# Designing an antibody Fv against a bacterial Protein YjdM C-terminal domain-containing protein

Target sequence: MSKKKNFDEEDESKFAVYDSNGTLLAEGDTVLIIKDLKVKGGGTLKRGTKIKGIRLSDGAEGVLGNADGMKGLSIRAEYVKKA

Starting Fv, numbered sequentially along each chain: VH: QVQLQQSGDDLVKPGASVKLSCKASGYDFLFYYIDWIKQRPGQGLEWIGRILPDIDLTYYNEIFKGKATLTVDISSSTAYIQLSSLSSEDSAVYFCAREREGSYALAYWGQGTSVTVSS VL: DIQMTQSPASLSASVGETVTITCRTSGDVYRGLAWYQQKQGKSPQLLVYNAKKLADGVPSRFSGSGSVTQYTLKISSLQPEDFGNYYCQHYTINTSTFGGGTKVEIK

The two are predicted to dock like this:
Amino acid sequence: MSKKKNFDEEDESKFAVYDSNGTLLAEGDTVLIIKDLKVKGGGTLKRGTKIKGIRLSDGAEGVLGNADGMKGLSIRAEYVKKA
Amino acid sequence: QVQLQQSGDDLVKPGASVKLSCKASGYDFLFYYIDWIKQRPGQGLEWIGRILPDIDLTYYNEIFKGKATLTVDISSSTAYIQLSSLSSEDSAVYFCAREREGSYALAYWGQGTSVTVSS
Amino acid sequence: DIQMTQSPASLSASVGETVTITCRTSGDVYRGLAWYQQKQGKSPQLLVYNAKKLADGVPSRFSGSGSVTQYTLKISSLQPEDFGNYYCQHYTINTSTFGGGTKVEIK
Repeated sequence: MSKKKNFDEEDESKFAVYDSNGTLLAEGDTVLIIKDLKVKGGGTLKRGTKIKGIRLSDGAEGVLGNADGMKGLSIRAEYVKKA
Repeated sequence: QVQLQQSGDDLVKPGASVKLSCKASGYDFLFYYIDWIKQRPGQGLEWIGRILPDIDLTYYNEIFKGKATLTVDISSSTAYIQLSSLSSEDSAVYFCAREREGSYALAYWGQGTSVTVSS
Repeated sequence: DIQMTQSPASLSASVGETVTITCRTSGDVYRGLAWYQQKQGKSPQLLVYNAKKLADGVPSRFSGSGSVTQYTLKISSLQPEDFGNYYCQHYTINTSTFGGGTKVEIK
């Protein structure tokens, strides 16, 4: 019986995501959209929209959340600022 | 397919300025960073900075502030680097590169432009 | 500012050998790390991004591993086309730093 896979999962480091002002973001933060953004599926996130309770990922579109009835948003950190 | 076509090599005098170009094609120019990288002969890679055309957002390596200026022309899908007050230390190959989808890693590279500063 | 220490600076190996290149960082880089290959007179080519993800079209004999402050590129079963220079790169939204490079030469 092998449990060695847990070391690889435990070795994963935390990633850092900075907003458009260079402010470090944390999971659960609220951010504001700084310009109108087209969303997959045809909707638009308007400038000033708040995304509450964000999650973070290690990709270039590393700000994850829901807003304006849209779910599963993935947004570049350059387009948000910490509220 | 993503392509980055860089301007031809330059021979310049000390104290002058030069402006190098990087014409992008095959993708939406607005939504991806273009990075600039310096490589002196026989040396490693040195990051200069990056620019996001959509919002004209730039970030610079601190040692290149005052030396390099990054700009874009959206209508021609072209990124530029201007190097000022040239000295022999500025003789190098300069690359432009575009980030990968979903990462800041540099997936697409121009062919490089050689700048030679001679007195 | 994150300092990058890449080792070794050079190595010699035969076709078919496995080689390992290491990149150490002065602080946690949160898997914001890539590996590049550069052959003489050519532009760099992306091999691995986000520490462990293989770039499109890169042979599976290349692999990335590591976390926090130590990252490794492994080249299994070295081929003639794998000789050249290798660079690690740390990146965030607003910074990027390359390692000093590793020259991989034929023994």

All structures and binding effects here are computed predictions, not measurements.

## Trial 1: VH Y104R

Carrying VH Y104R in CDR-H3, the binder is predicted to bind worse than the baseline, which is the starting design. Neither version can be placed reliably on the target, so contacts cannot explain the result. The tyrosine stays.

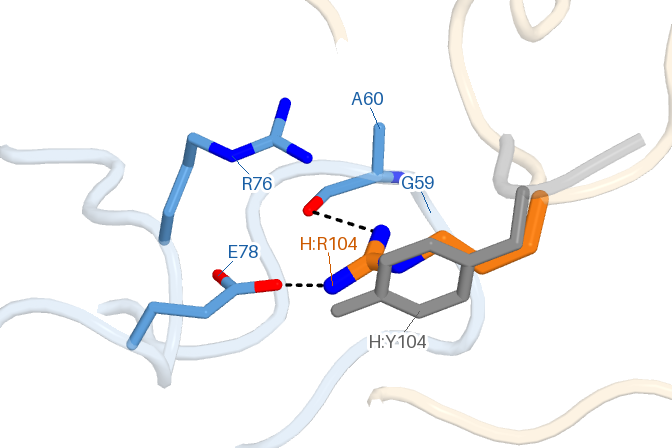
VH Y104R with target G59, A60, R76 and E78, showing the old side chain in gray, the new one in orange and target residues in blue. Dashes in these pictures mark polar contacts in a single prediction; only those that persist from model to model count as bonds in the text.

## Trial 2: VH G102N

Here VH G102N raises predicted binding, and a defined pose emerges. The new CDR-H3 asparagine rests against target G59 and hydrogen-bonds to the backbone of A60 and E61, while its own backbone also pairs with A60. Unlike glycine, asparagine has an amide side chain that can donate and accept hydrogen bonds, which probably suits this exposed loop. This design becomes the baseline.

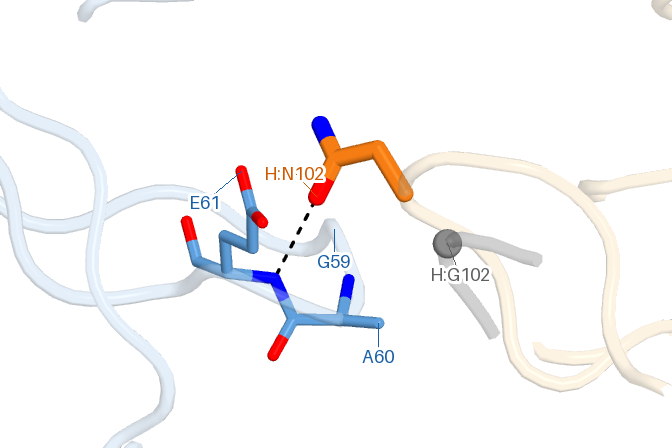
VH G102N with target G59, A60 and E61.

## Trial 3: VH L57Y/N102D

In the presence of VH L57Y/N102D, predicted binding appears greatly diminished. In the baseline, L57 of CDR-H2 lies against target E78 and N102 holds the G59–E61 loop; the variant has no reliable pose. Aspartate lacks asparagine's side-chain donor and brings negative charge near target E61, while tyrosine may crowd E78. Either could be responsible, and both are dropped.

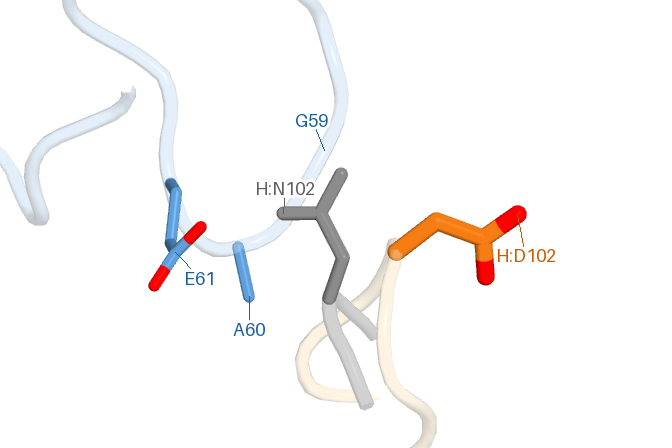
VH N102D with target G59, A60 and E61.

## Trial 4: VH Y33T

Carrying VH Y33T, the binder is predicted to bind better than the baseline. The CDR-H1 tyrosine lies against target R76 and hydrogen-bonds to E78, whereas threonine only grazes them. Meanwhile, VH L52 and Y104 gain packing with E78, and VL I93 with A77. The VH D54 backbone bond to target K35 and the VL R31 contact with S13 disappear.

The smaller side chain may let its neighbors settle closer, so giving up a direct contact can pay. T33 is carried forward.

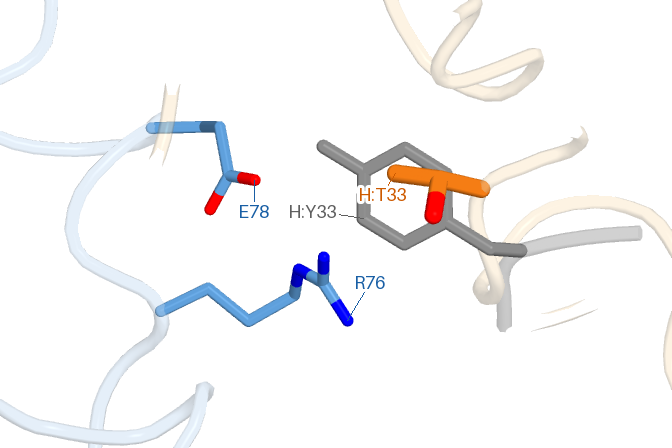
VH Y33T with target R76 and E78.

## Trial 5: VH Y104D

Here VH Y104D sharply lowers predicted binding. The tyrosine fits against target A60 and E78 and hydrogen-bonds to E78; with aspartate, no dependable pose remains. The short acid probably cannot replace the ring and its hydroxyl, and it may also repel E78. Y104 is retained.

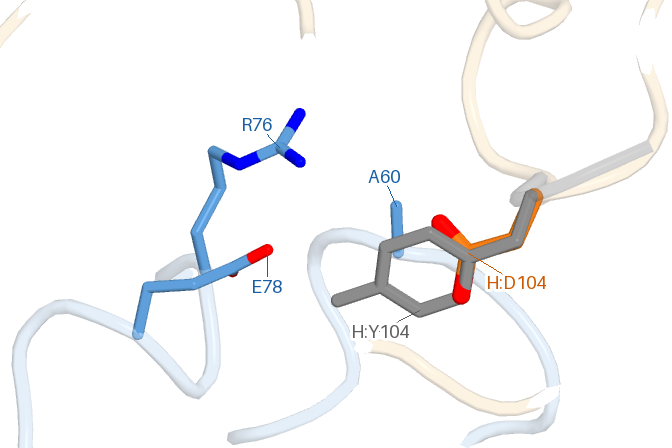
VH Y104D, laid onto the earlier design's pose, with target A60, R76 and E78.

## Trial 6: VH F31N and VL Y30W/I93R

In the presence of VH F31N and VL Y30W/I93R, predicted binding appears diminished. VH position 31 keeps its backbone hydrogen bond to target R76. In CDR-L1, tryptophan retains tyrosine's contacts with target K14 and F15 but loses A16. In CDR-L3, arginine gives up isoleucine's contact with A77 and adds hydrogen bonds to the Y18 and D19 backbone.

Elsewhere, VH D54 replaces I55 against target K35, and VH Y104 loses its packing with E78. Lost packing may outweigh the new bonds, but no single substitution can be blamed. None is kept.

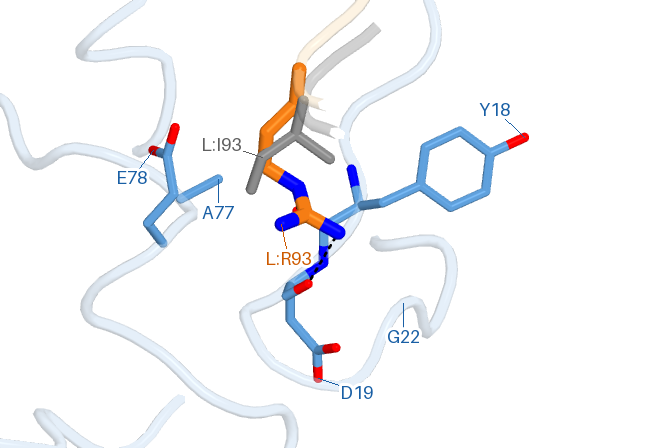
VL I93R with target Y18, D19, G22, A77 and E78.

## Trial 7: VH L52F

Carrying VH L52F, the binder is predicted to bind far worse than the baseline. This CDR-H2 leucine sits against E78 and Y79 in a target helix, and the phenylalanine variant cannot be placed with confidence. Both side chains are hydrophobic, so the likely problem is fitting a larger, rigid ring into the space. L52 stays.

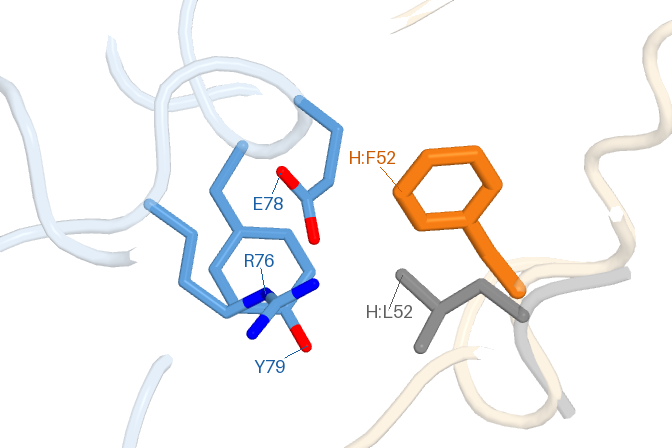
VH L52F with target R76, E78 and Y79.

## Trial 8: VH Y104F

Here VH Y104F greatly lowers predicted binding, and the defined pose is lost. Phenylalanine preserves the ring that contacts target A60 and E78, removing only the hydroxyl. This points to the hydrogen bond with E78 as important. Arginine, aspartate and phenylalanine all fall short, suggesting that the site needs ring and hydroxyl together. The baseline stands.

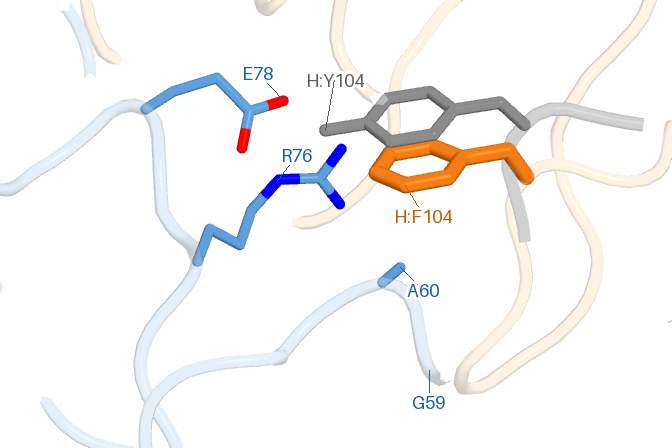
VH Y104F with target G59, A60, R76 and E78.

## Trial 9: VL I93L

In the presence of VL I93L, predicted binding appears essentially unaffected. Leucine keeps isoleucine's contacts with target A77 and E78 but not Y18, and the VH F31 backbone bond to R76 drops out. The exact shape of this hydrophobic side chain seems to matter little. The baseline keeps I93.

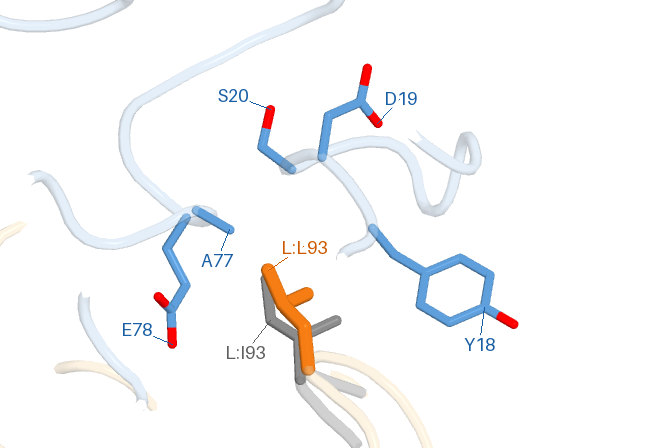
VL I93L with target Y18, D19, S20, A77 and E78.

## Trial 10: VH F31Y/I55L

Carrying VH F31Y/I55L, the binder is predicted to bind better than the baseline. In CDR-H2, leucine keeps isoleucine's contacts with target K35 and Y79 and also reaches E78. Y31 only brushes R76 and Y79, without F31's backbone bond to R76 in this model. VH D54 regains its backbone bond to K35, and VH N102 now leans on E61.

Leucine's different branching may fit the helix better, although the pair is not separated. Both substitutions enter the baseline.

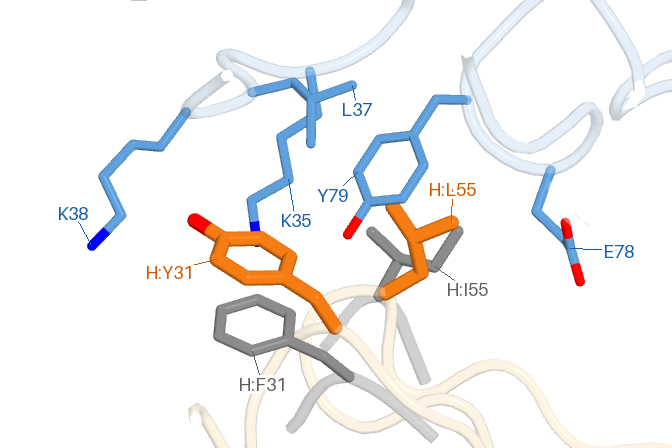
VH F31Y/I55L with target K35, L37, K38, E78 and Y79.

## Trial 11: VH L30I and VL I93N/N94Q

Here VH L30I and VL I93N/N94Q together raise predicted binding. VH position 30 has no lasting target contact before or after. VL N93 trades isoleucine's contacts with target A77 and E78 for packing against Y18 and a hydrogen bond to its backbone. VL Q94, longer than the unengaged asparagine it replaces, reaches Y18 and bonds to the D19 backbone.

Elsewhere, VH Y104 gains packing and hydrogen bonding with target R76, and VL N50 bonds to D58. The VL R31 salt bridge to D58 and the VH N102 packing with E61 are lost. Amides plausibly suit the exposed Y18–D19 backbone, but the credit belongs to the set, which becomes the baseline.

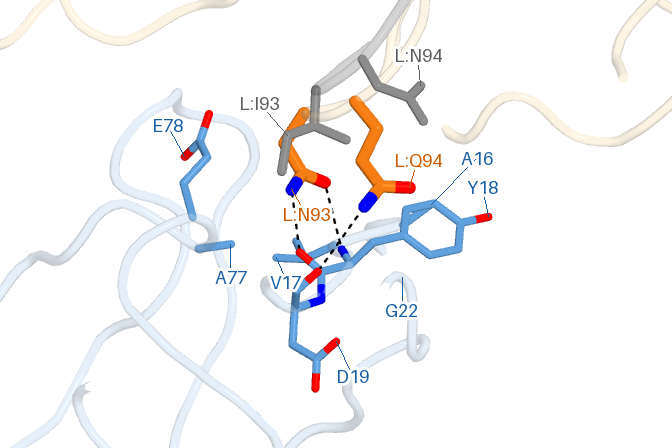
VL I93N/N94Q with target A16, V17, Y18, D19, G22, A77 and E78.

## Trial 12: VH S103R and VL N50D/Q94V

In the presence of VH S103R and VL N50D/Q94V, predicted binding appears much diminished. In CDR-H3, serine only skims target A60, and arginine merely skims F15, A16 and D58. In CDR-L2, aspartate loses asparagine's hydrogen bonds to target D58, plausibly through charge repulsion. VL V94 touches G22 instead of Y18 and has no amide to offer D19.

VH N102 also loses a bond to the target A60 backbone, and VH Y104 its bond to R76. New contacts from VH Y59 and N102 apparently do not compensate. The causes cannot be separated, and the set is discarded.

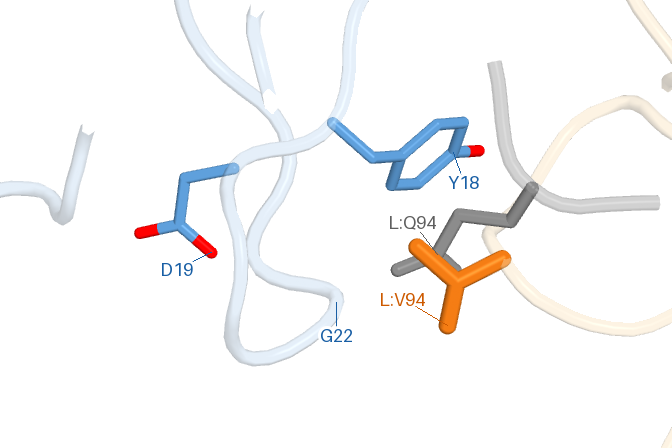
VL Q94V with target Y18, D19 and G22.

## Trial 13: VH Y31F/E99D

Carrying VH Y31F/E99D, the binder is predicted to bind far worse than the baseline. Position 31 bonds through its backbone to target R76 in both models, and either acid at CDR-H3 position 99 forms a salt bridge with R76. The differences lie nearby: VH N102 loses a bond to the A60 backbone, and VH Y104 bonds to that backbone instead of R76. The shorter acid may distort the loop, though this pair alone cannot show it. Neither substitution is kept.

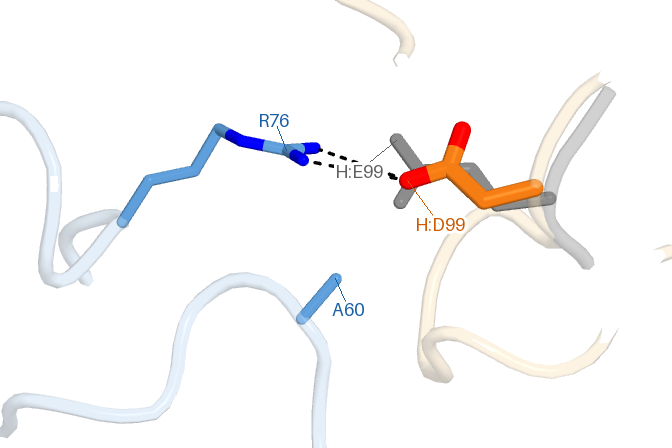
VH E99D with target A60 and R76.

## Trial 14: VL Y30F

Here VL Y30F keeps predicted binding about steady. Both rings lie along target K14, F15 and A16. In contrast to VH Y104, this tyrosine seems to work through its ring, with the hydroxyl dispensable. The baseline keeps Y30.

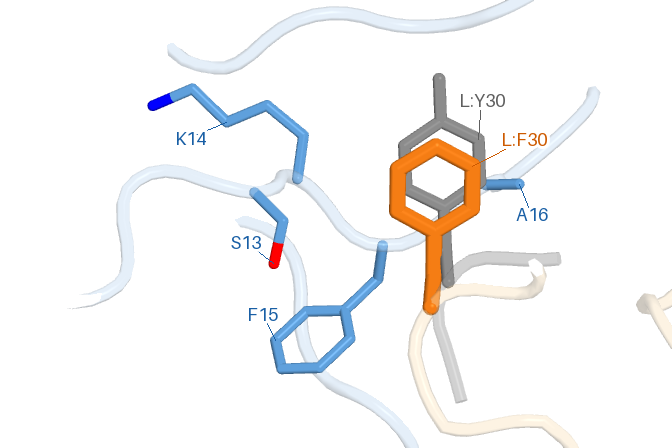
VL Y30F with target S13, K14, F15 and A16.

## Trial 15: VL T92S

In the presence of VL T92S, predicted binding appears largely unaffected. Lacking threonine's methyl group, this CDR-L3 residue no longer rests on target Y18. The VH Y104 contacts with R76 and a VL N50 bond to D58 also disappear. The contacts do not explain why these losses cost so little. T92 stays.

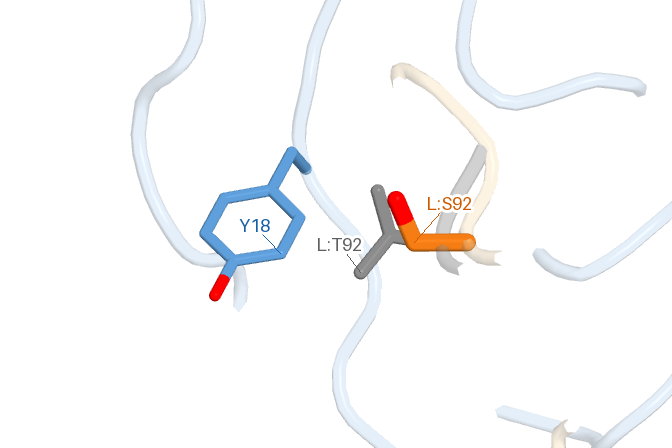
VL T92S with target Y18.

## Trial 16: VH E99D

Carrying VH E99D alone, the binder is predicted to bind far worse than the baseline, so this substitution suffices for a loss like that in trial 13. The salt bridge to target R76 again survives. VH N102 again loses a bond to the A60 backbone, while VH Y104 leaves R76 and gains contacts with that backbone and E78.

Aspartate is one methylene shorter, and reaching R76 may pull CDR-H3 out of position. Preserving charge is apparently not enough, and E99 is retained.

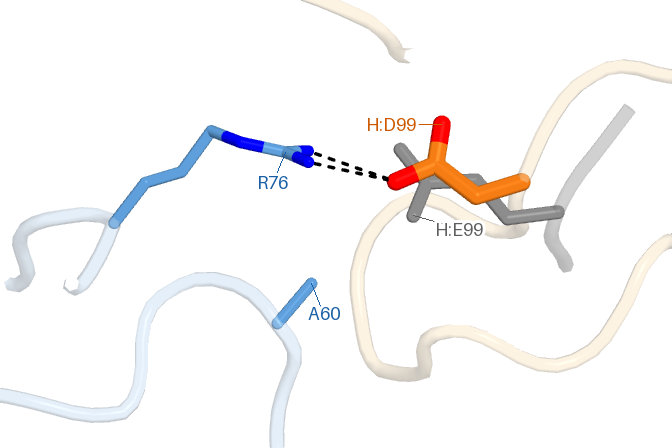
VH E99D with target A60 and R76.

## Trial 17: VH Y31T

Here VH Y31T leaves predicted binding about level. The hydrogen bond to target R76 persists, as expected of a bond made by the binder's backbone, and VH L52 gains contact with Y79. The ring seems to contribute little. The baseline is unchanged.

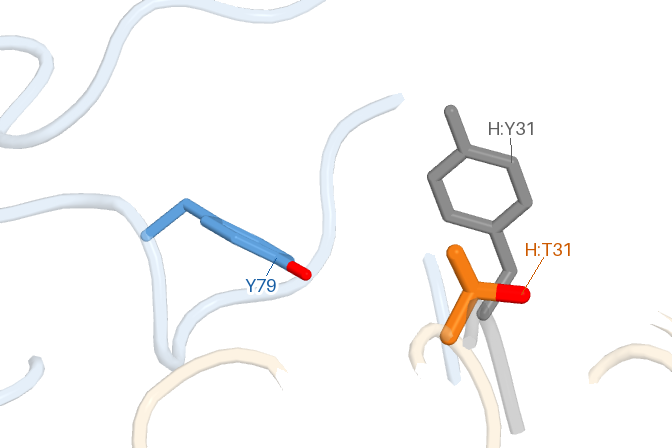
VH Y31T with target Y79.

## The final design

The best design is the baseline from trial 11, carrying VH L30I/F31Y/Y33T/I55L/G102N and VL I93N/N94Q. It is predicted to bind far better than the start, with moderate confidence in the modelled interface.

Final sequences: VH: QVQLQQSGDDLVKPGASVKLSCKASGYDFIYYTIDWIKQRPGQGLEWIGRILPDLDLTYYNEIFKGKATLTVDISSSTAYIQLSSLSSEDSAVYFCARERENSYALAYWGQGTSVTVSS VL: DIQMTQSPASLSASVGETVTITCRTSGDVYRGLAWYQQKQGKSPQLLVYNAKKLADGVPSRFSGSGSVTQYTLKISSLQPEDFGNYYCQHYTNQTSTFGGGTKVEIK

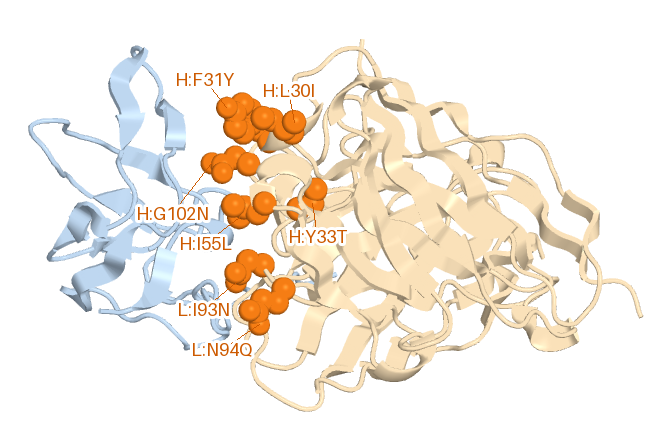
The final complex, with the target pale blue, the binder pale orange and side chains that differ from the start as orange spheres.

## What this target wants from a binder

The predictions favor an interface built around CDR-H3: glutamate at VH 99 to reach target R76, asparagine at VH 102 for the A60–E61 backbone, and tyrosine at VH 104 to hydrogen-bond with E78. They also favor the small threonine over tyrosine at VH 33. Leucines at VH 52, 55 and 57 cover target E78, while VH D54 engages K35 and Y79.

On VL, the models support a tyrosine or phenylalanine ring at position 30 along target K14–A16, and amides at 93 and 94 for the Y18–D19 backbone, though these amides are tested only within a set. VL N50 and K53 complement the acidic target D58. VH 31 tolerates threonine, and VL 92 serine.

The predictions argue against shortening VH E99, replacing VH Y104 or putting phenylalanine at VH 52. Less certainly, because the evidence comes from combined substitutions, they disfavor acids at VH 102 and VL 50, beside the target's acidic D58–E61 loop.